Side-chain swaps in an antibody Fv against an EthD family reductase

The target is an EthD family reductase from Actinomycetes: MYRLTVVYDEPDDKEAFDARYADEHVPLVKAVPHLTAFQLSHPQGGAPYLVAELFWNSEQDYLAASATSEMAEARAHALGCGTTFVTYAGEITAT

The starting Fv, with its heavy and light chains each numbered sequentially, is: VH: QITLKESGPTLVKPTQTLTLTCTVSGFDRYLPGGHWIRQPPGKALEWLGVILQSDGKRYNAAFMSRLTITKDNSKNQVVLTMNNMDPVDTATYYCARTTYSSQSFAYWGQGTLVTVSS VL: DIQMTQSPSSLSASVGDRVTITCKASQDVKILLAWYQQKPGKAPKLLIYDISNRHTGVPDRFSGSGYGTDFTFTISSLQPEDIATYFCQQEYGYKYTFGQGTKLEIK

Modelled complex:
């Protein structure tokens, strides 16, 4: 199983970010090919502001998805949501 | 806990305009936009449209020519207006909302039966 | 538009039985698939979203699986309170389409 984690900094305008993220970004992410799950959390303590986790069955599926227009659109949209973010990609070790 | 309640007339005549109001009470971290969905007696649910929290509007193409959805944030209300009602528009009308992370309807009003007849 | 076809249209089973309902989309809807329960005279209740995620407070006996066009909803051990109509819903491309429903009765 392979995961992409996106960690968003607190936006200057939380209401605008939340509206744009929920109304526009979430549907774009869920249209990414081969995606098996998409999870969101607002960490306690307020930092980071939002954590998104995207799951695929394999790194191969993730790499195939990363080459699609759907992923490119989702990535471009994330840049316009109103805050900065960092991404982490890796294979999940089941314990 | 979020609650939704539809209010408006339960009987309209053919050709009249239907106006329904959905009032939201209770709060969540983020309340997504307001959806309207209807269910004709004994039939499947039909999505009508949405006004998003960002003020964007999307309508089902089948109803787009006679449908308007607006909101009044000061009253926590979403308003459905549907022109030129016909007996086939007889249905239970629901307002609904999604969660922040889901595009699925987690919150529904109790529904209001609107009958269109002479 | 994306059409959702459910099978069966009605179903009768005994308490404790495993119940399976299927839903087929006319096009790939990715993971954008939900399942609802509706009792007579009541609003729908969300059970499952994104194919397999149980909504808060939904008992473990309800589950979903599938991907793309073919989806399955399961009640692992039917309870008396599960008498209802069950239906799927997709949301791909902001085109919300509901299945016709499966009426579940208990023998």
């Amino acid at each position: 199983m392979y995961r992409l984690t996106v960690v968003y900094d607190e936006p200057d305008d939380k209401e605008a970010f939340d509206a744009r993220y929920a109304d526009e970004h979430v549907p774009l992410v869920k249209a990414v090919p081969h995606l098996t799950a998409f999870q969101l959390s607002h960490p306690q303590g307020g930092a980071p502001y939002l954590v998104a986790e995207l799951f695929w069955n394999s790194e191969q599926d993730y790499l195939a998805a990363s080459a699609t227009s759907e992923m490119a659109e989702a990535r471009a949209h994330a840049l316009g949501c109103g805050t900065t973010f960092v991404t982490y990609a890796g294979e999940i070790t089941a314990t | 806990q979020i609650t939704l309640k539809e209010s408006g007339p339960t009987l309209v005549k053919p050709t009249q305009t239907l106006t329904l109001t959905c009032t939201v009470s209770g709060f969540d971290r983020y309340l997504p936009g307001g959806h309207w969905i209807r269910q004709p007696p004994g039939k499947a649910l039909e999505w009508l449209g949405v006004i998003l929290q960002s003020d964007g509007k999307r309508y089902n193409a089948a109803f787009m020519s006679r449908l308007t959805i607006t909101k009044d944030n000061s009253k926590n209300q979403v308003v459905l207006t549907m022109n030129n009602m016909d007996p086939v528009d007889t249905a239970t009308y629901y307002c609904a909302r999604t969660t922040y992370s889901s595009q699925s309807f987690a919150y529904w009003g109790q529904g209001t039966l609107v009958t269109v007849s002479s | 538009d994306i059409q959702m076809t459910q099978s069966p249209s009605s179903l009768s089973a005994s308490v404790g039985d495993r119940v399976t309902i299927t839903c087929k989309a006319s096009q790939d809807v990715k993971i954008l698939l939900a399942w609802y329960q509706q009792k007579p005279g009541k609003a729908p209740k969300l059970l499952i979203y994104d194919i397999s995620n149980r909504h808060t407070g939904v008992p473990d006996r309800f589950s979903g699986s599938g991907y793309g066009t073919d989806f399955t909803f399961t009640i692992s051990s039917l309870q008396p309170e599960d008498i209802a109509t069950y239906f799927c819903q997709q949301e791909y491309g902001y085109k919300y389409t509901f299945g016709q429903g499966t009426k579940l009765e208990i023998k």

All structures and binding effects described here are computed predictions, not measurements.

Q: Would light Ile31→Trp be a step backward for this binder?

A: Yes, predicted binding worsens sharply. In CDR-L1, Ile31 rests against target Lys30, Leu35 and Thr36. The mutant cannot be placed reliably on the target, so its contacts are unknown, but the large indole ring may not fit here.

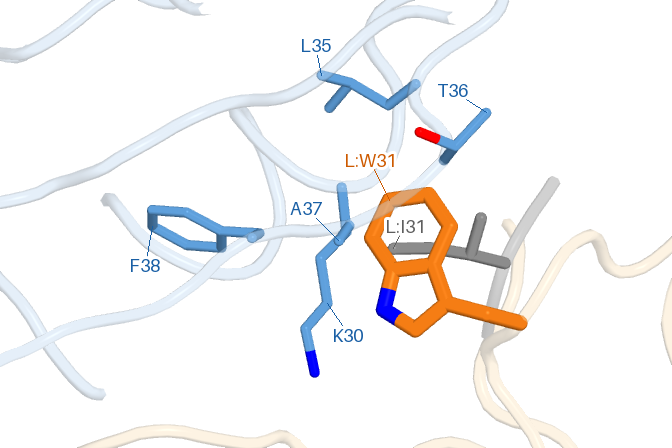
Light Ile31→Trp beside target Lys30 and Leu35 to Phe38, with the old side chain gray, the new one orange and target residues blue. These views use one predicted model apiece and draw its polar contacts as dashes; the text counts only contacts that most of the models share.

Q: Does pairing heavy Arg29→Lys with heavy Gln53→Arg hurt binding?

A: Yes, it is predicted to hurt badly. Arg29 in CDR-H1 hydrogen-bonds to target His42, while Gln53 in CDR-H2 touches target Ala19 and bonds through its backbone to target Asp23. No dependable structure emerges for the mutant. Lysine's shorter reach or arginine's bulk could be responsible, and the pair cannot tell us which.

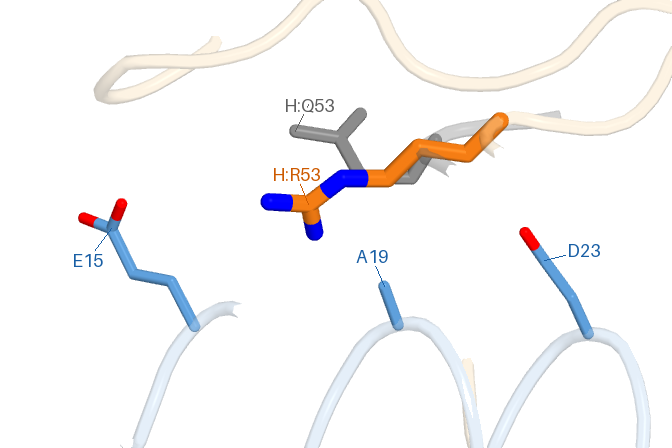
Heavy Gln53→Arg with target Glu15, Ala19 and Asp23.

Q: Could you check whether heavy Arg29→Asp with heavy Leu52→Trp gives the target a stronger partner than the running best?

A: No, a far weaker one is predicted. The swaps replace the arginine that bonds to target His42 and the CDR-H2 leucine lying against target Asp23. How the mutant sits is uncertain. Aspartate may be repelled by this acidic part of the target, or tryptophan may crowd its helix.

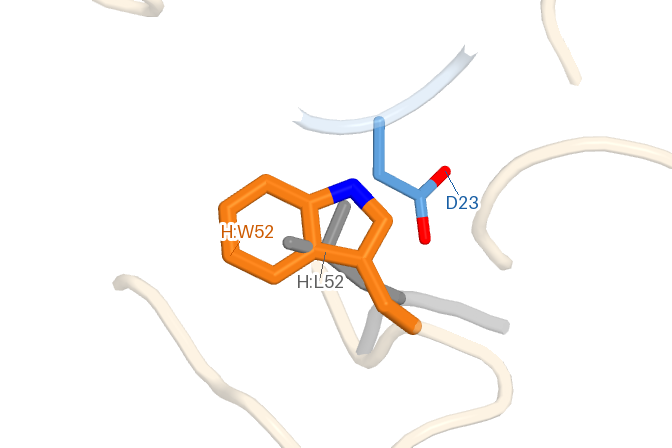
Heavy Leu52→Trp near target Asp23, overlaid on the earlier design's pose.

Q: Would heavy Ser54→Thr be a step backward?

A: No, a predicted step forward. Ser54 in CDR-H2 holds target Asp23 only through a backbone hydrogen bond. Threonine keeps it, adds a side-chain bond to the same aspartate, and nestles against target Ala19 and Asp23. Its extra methyl probably supplies contact surface while steadying the hydroxyl. This mutant becomes the running best.

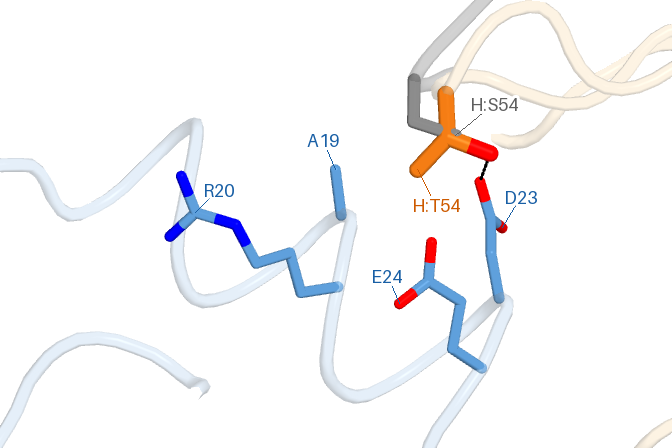
Heavy Ser54→Thr with target Ala19, Arg20, Asp23 and Glu24.

Q: Do heavy Gln103→Tyr and light Lys30→Gln hurt binding?

A: Yes, modelled binding suffers greatly. Heavy Gln103 in CDR-H3 touches target Pro27, and light Lys30 in CDR-L1 touches target Ala31. With no trustworthy placement for the mutant, contacts cannot show whether the added ring or the lost charge matters.

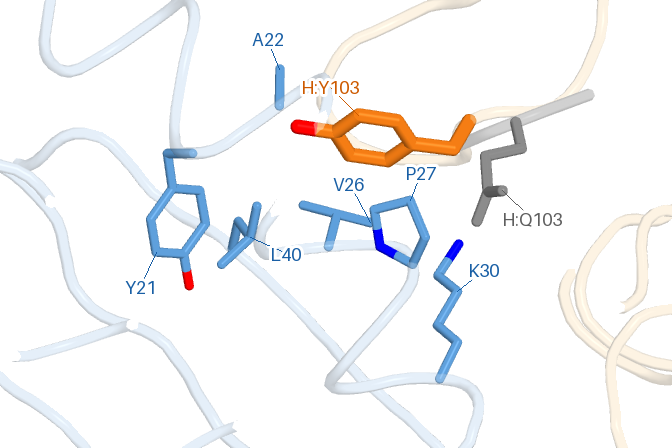
Heavy Gln103→Tyr near target Val26, Pro27 and Lys30, overlaid on the earlier design's pose.

Q: Does light Asp50→Glu give the target a stronger partner than the running best?

A: No, a much weaker one in the prediction. Asp50 in CDR-L2 forms a salt bridge with target Lys30. Glutamate keeps the charge, yet the mutant finds no convincing fit. An extra methylene may put the carboxylate out of position, so charge alone seems insufficient.

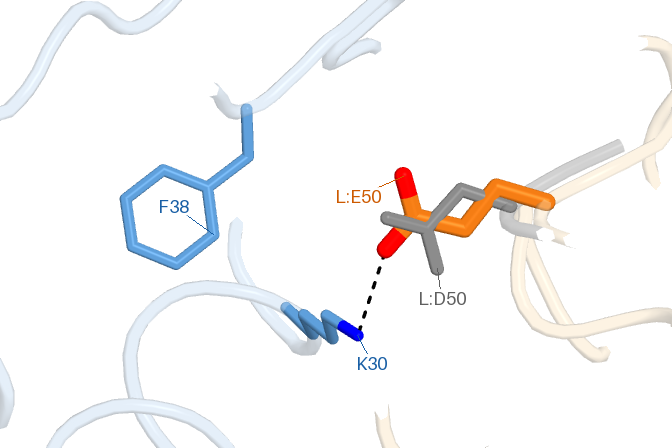
Light Asp50→Glu with target Lys30 and Phe38.

Q: Would light Ile31→Phe with light Gly93→Leu set this binder back?

A: No, predicted binding improves. Phe31 keeps isoleucine's contacts with target Leu35 and Thr36 and reaches along the strand to Ala37 and Phe38. In CDR-L3, where glycine makes no lasting contact, Leu93 covers target Val26 and Pro27. Light Lys30 and the light framework's Tyr67 also gain hydrogen bonds to the target backbone, while light Tyr92 leaves target Ala31. Both swaps bring nonpolar surface, so neither takes sole credit, and both carry forward.

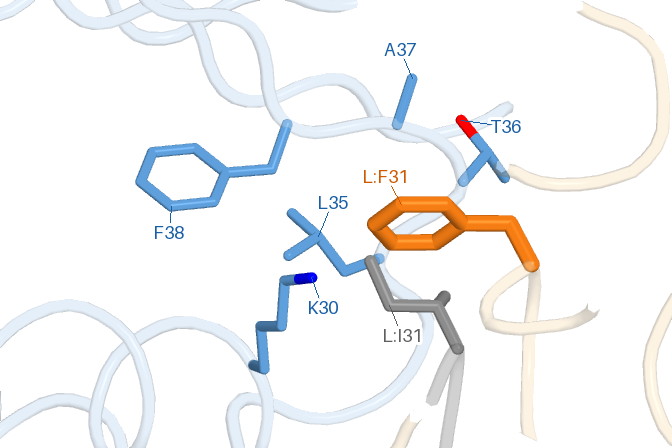
Light Ile31→Phe with target Leu35, Thr36, Ala37 and Phe38.

Q: Do heavy Tyr100→Met and light Glu91→Ile hurt binding?

A: Yes, computed binding weakens. Heavy Tyr100 in CDR-H3 spans target Asp18, Tyr21, Ala22 and Leu40, whereas methionine reaches only Ala22 and Leu40. Light position 91 just grazes target Lys30 either way. Losing the broad ring is a plausible cause, though removing an acid near that lysine may also count.

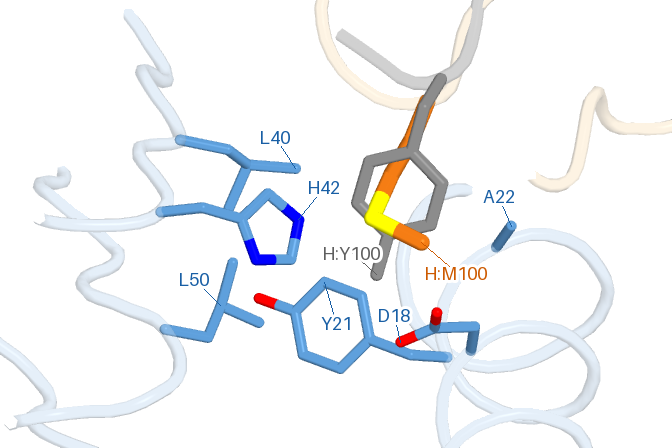
Heavy Tyr100→Met with target Asp18, Tyr21, Ala22 and Leu40.

Q: Could you check whether heavy Arg29→Leu with heavy Gln53→Tyr makes a stronger partner than the running best?

A: No, it is modelled as far weaker. Arg29 here only brushes target Asp18, His42 and Tyr49, and leucine makes no stable contact. Tyr53 keeps glutamine's contacts and adds a hydrogen bond to target Glu15, while light Leu93 loses target Pro27. These changes hardly explain so large a drop, although arginine's charge may be useful near the acidic helix.

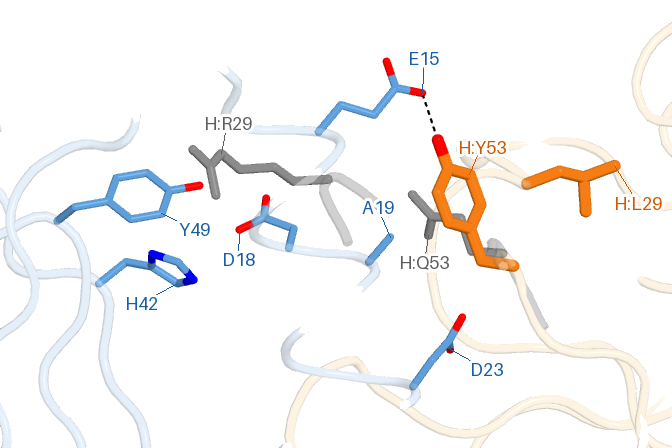
Heavy Gln53→Tyr and Arg29→Leu with target Glu15, Asp18, Ala19, Asp23 and His42.

Q: Would light Lys30→Tyr with light Leu93→Phe be a step backward?

A: Yes, a large one in predicted binding. Light Tyr30 trades a hydrogen bond to the backbone of target Lys30 for contact with target Pro33 and His34. Phe93 meets target Leu28 and Ala31 instead of Val26 and Pro27. Across the interface, heavy Thr54 slips from target Asp23 to Glu24, suggesting that the added bulk shifts the whole Fv.

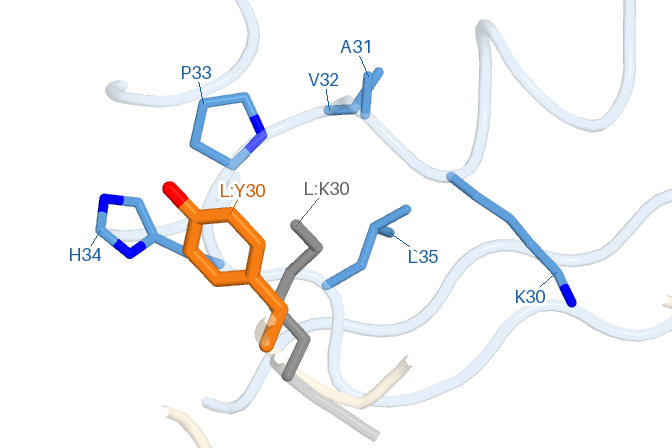
Light Lys30→Tyr with target Lys30, Ala31, Pro33 and His34.

Q: Does light Asp50→Phe hurt binding?

A: Yes, severely, by prediction. In the running best, Asp50 merely skims target Phe38, so it looks dispensable, yet the mutant has no reliable bound arrangement. Since glutamate also fares badly, this position probably has little room for anything larger than aspartate.

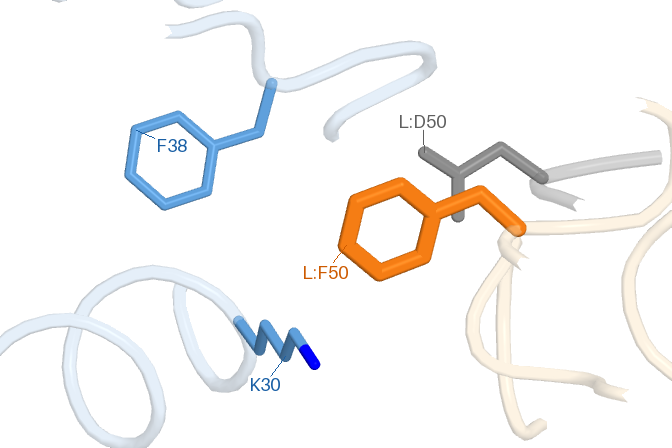
Light Asp50→Phe with target Lys30 and Phe38.

Q: Do heavy Pro32→Arg and heavy Tyr100→Phe give the target a stronger partner than the running best?

A: Yes, a stronger partner is predicted. Arg32 in CDR-H1 reaches target Ala22, where proline makes no regular contact. Phe100 keeps tyrosine's contacts and adds target His42 and Leu50, perhaps because a ring without a hydroxyl settles more easily among nonpolar groups. Heavy Tyr30 loses target Asp18 and light Leu93 loses target Pro27. Both swaps join the running best, their separate shares unknown.

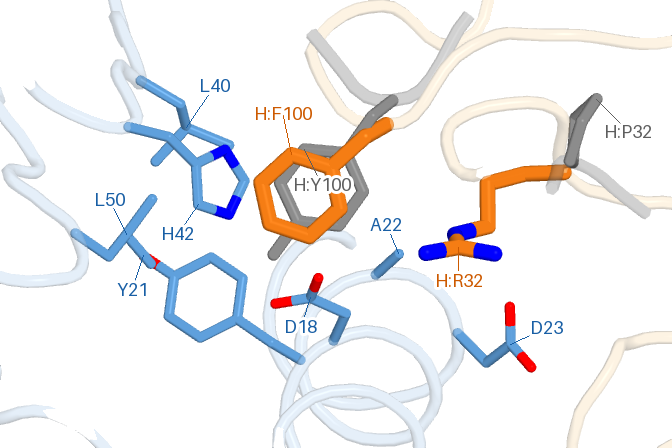
Heavy Tyr100→Phe and Pro32→Arg with target Asp18, Tyr21, Ala22, Leu40, His42 and Leu50.

Q: Would heavy Phe100→Tyr with light Phe31→Ile be a step backward?

A: Yes, modelled binding worsens. Heavy Tyr100 gains a hydrogen bond to target Asp18 but gives up target Leu50, and light Ile31 falls short of target Ala37 and Phe38. Light Glu91 loses a salt bridge to target Lys30, and light Tyr67 releases target Leu35 and Thr36. New contacts from heavy Thr54, Ser101 and Gln103 apparently do not compensate.

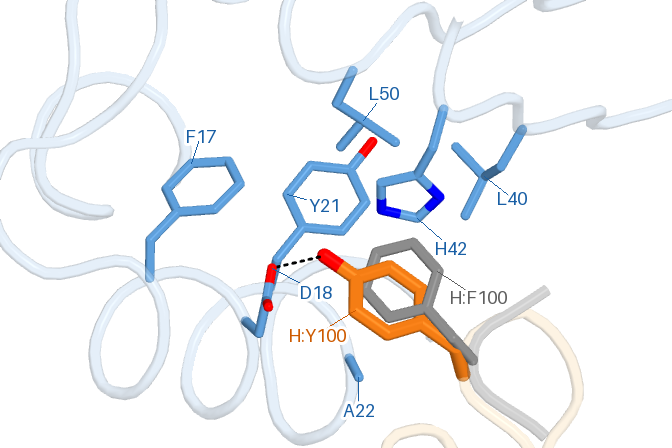
Heavy Phe100→Tyr with target Asp18, Tyr21, Leu40, His42 and Leu50.

Q: Does light Leu32→Asn hurt binding?

A: No, predicted binding is essentially unchanged. This CDR-L1 position stays against target Lys30, and the new amide hydrogen-bonds to that residue's backbone. Meanwhile the lysine's salt bridge passes from light Glu91 to light Asp50. Gains and losses may cancel, and the running best keeps Leu32.

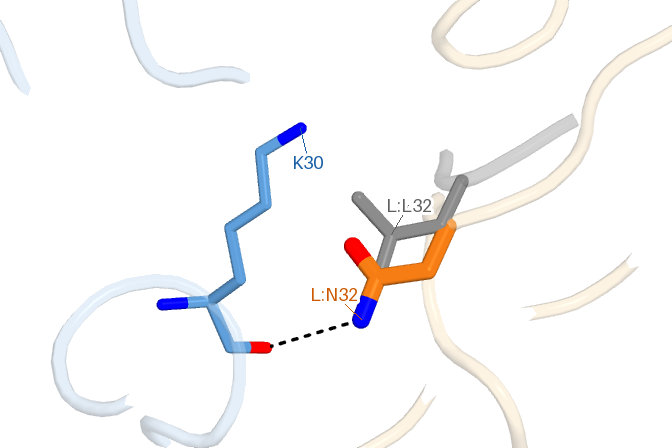
Light Leu32→Asn with target Lys30.

Q: Could you check whether light Phe31→Ile with light Leu32→Asn makes a stronger partner than the running best?

A: Yes, a far stronger one is predicted. Ile31 gives up target Phe38 but touches target Lys30 as well as Leu35, Thr36 and Ala37, and Asn32 adds its bond to that lysine's backbone. Heavy Gln103 gains target Val26 and Pro27, and heavy Thr54 gains target Arg20. Since Asn32 alone changes little, isoleucine is the preferred neighbour for it, possibly because its smaller size lets both chains sit closer. Both swaps carry forward.

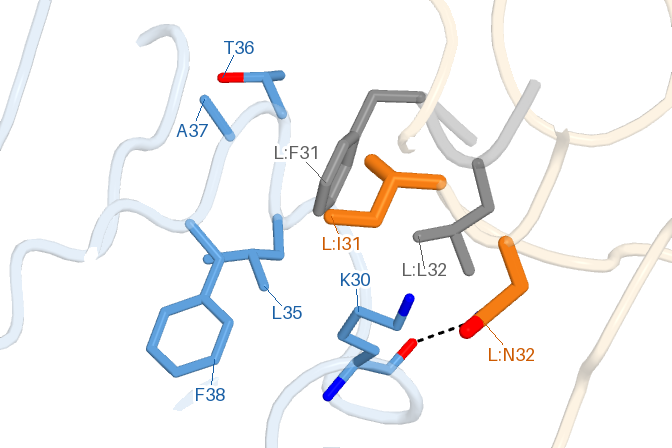
Light Phe31→Ile and Leu32→Asn with target Lys30 and Leu35 to Phe38.

Q: Would heavy Gln53→Glu with heavy Phe100→Tyr be a step backward?

A: No, the prediction is more like standing still. Glu53 reproduces glutamine's contacts with target Ala19 and Asp23. Tyr100 again exchanges target Leu50 for a hydrogen bond to target Asp18, and light Tyr94 loses its packing against target Asp23. Either ring seems workable here, unless the swaps offset each other. Neither swap is kept.

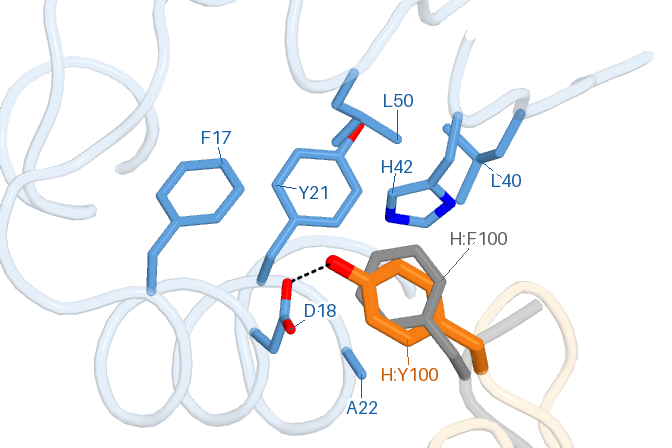
Heavy Phe100→Tyr among target Asp18, Tyr21, Ala22, Leu40 and Leu50.

Q: Do heavy Arg32→Phe and light Leu93→Glu hurt binding?

A: Yes, computed binding falls steeply. Heavy Phe32 touches target Asp18 and Ala22 as arginine does, but light Glu93 abandons leucine's hold on target Pro27 and Ala31. Target Lys30 also loses its hydrogen bond from light Asn32 and its salt bridge with light Glu91. A carboxylate probably suits that nonpolar patch poorly, though removing arginine's charge may contribute.

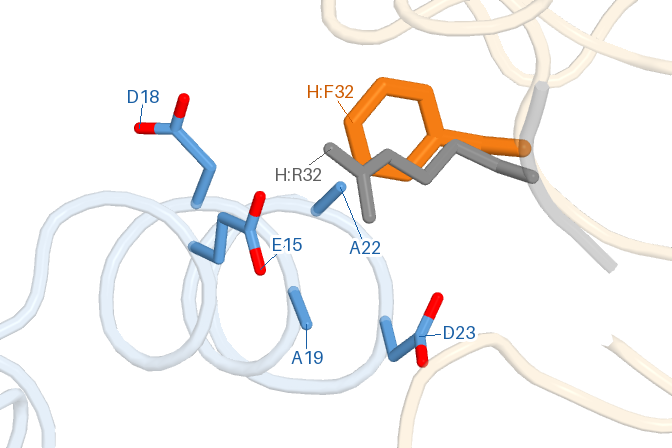
Heavy Arg32→Phe with target Glu15, Asp18, Ala19, Ala22 and Asp23.

Q: Does light Asn32→Lys give the target a stronger partner than the running best?

A: No, a much weaker one is expected. Asn32 lies against target Lys30 and bonds to its backbone. The mutant's position cannot be settled, but a long, positive side chain would plausibly crowd and repel the target's lysine.

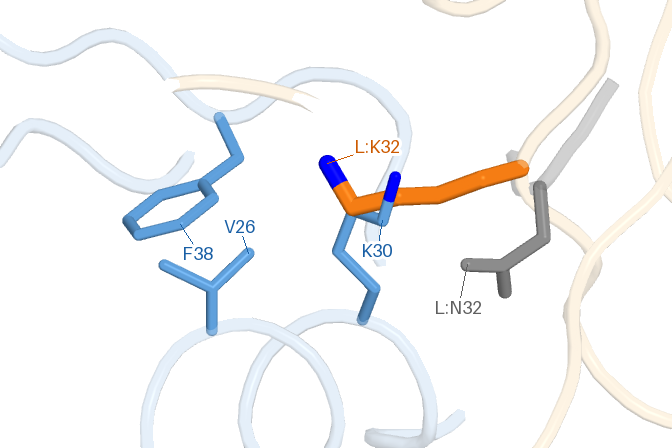
Light Asn32→Lys near target Val26, Lys30 and Phe38, overlaid on the earlier design's pose.

The best design overall carries heavy Pro32→Arg, Ser54→Thr and Tyr100→Phe with light Leu32→Asn and Gly93→Leu, and light position 31 is back to isoleucine. It is predicted to bind far better than the start, with a confidently modelled interface.

Its sequence is: VH: QITLKESGPTLVKPTQTLTLTCTVSGFDRYLRGGHWIRQPPGKALEWLGVILQTDGKRYNAAFMSRLTITKDNSKNQVVLTMNNMDPVDTATYYCARTTFSSQSFAYWGQGTLVTVSS VL: DIQMTQSPSSLSASVGDRVTITCKASQDVKINLAWYQQKPGKAPKLLIYDISNRHTGVPDRFSGSGYGTDFTFTISSLQPEDIATYFCQQEYLYKYTFGQGTKLEIK

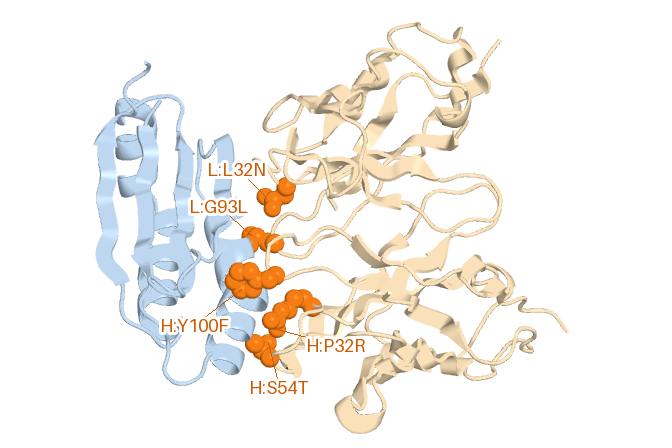
The final complex, with the target pale blue, the binder pale orange and side chains that differ from the start as orange spheres.

On the heavy chain, the predictions favor an aromatic ring at position 100, lying between the target helix at Asp18, Tyr21 and Ala22 and target Leu40 and His42. Phenylalanine also reaches target Leu50, while tyrosine holds level when paired with heavy Glu53. They favor threonine at 54 to grip target Asp23, supported by heavy Leu52 and the backbone of heavy Gln53. Arginine at 32 fits beside the acidic helix, although it is never tested alone.

On the light chain, they favor surrounding target Lys30 with a small neutral amide at 32, aspartate at 50 and glutamate at 91. Medium-sized nonpolar side chains flank this group: isoleucine at 31 along target Leu35 to Ala37, when light Asn32 is present, and leucine at 93 over target Pro27 and Ala31.

The predictions argue most directly against tryptophan at light 31, lysine at light 32, and glutamate or phenylalanine at light 50. On the weaker evidence of paired swaps, they also discourage replacing heavy Arg29, removing the ring at heavy 100, adding rings at heavy 52, 53 or 103 or light 30, and putting an acid or a ring at light 93.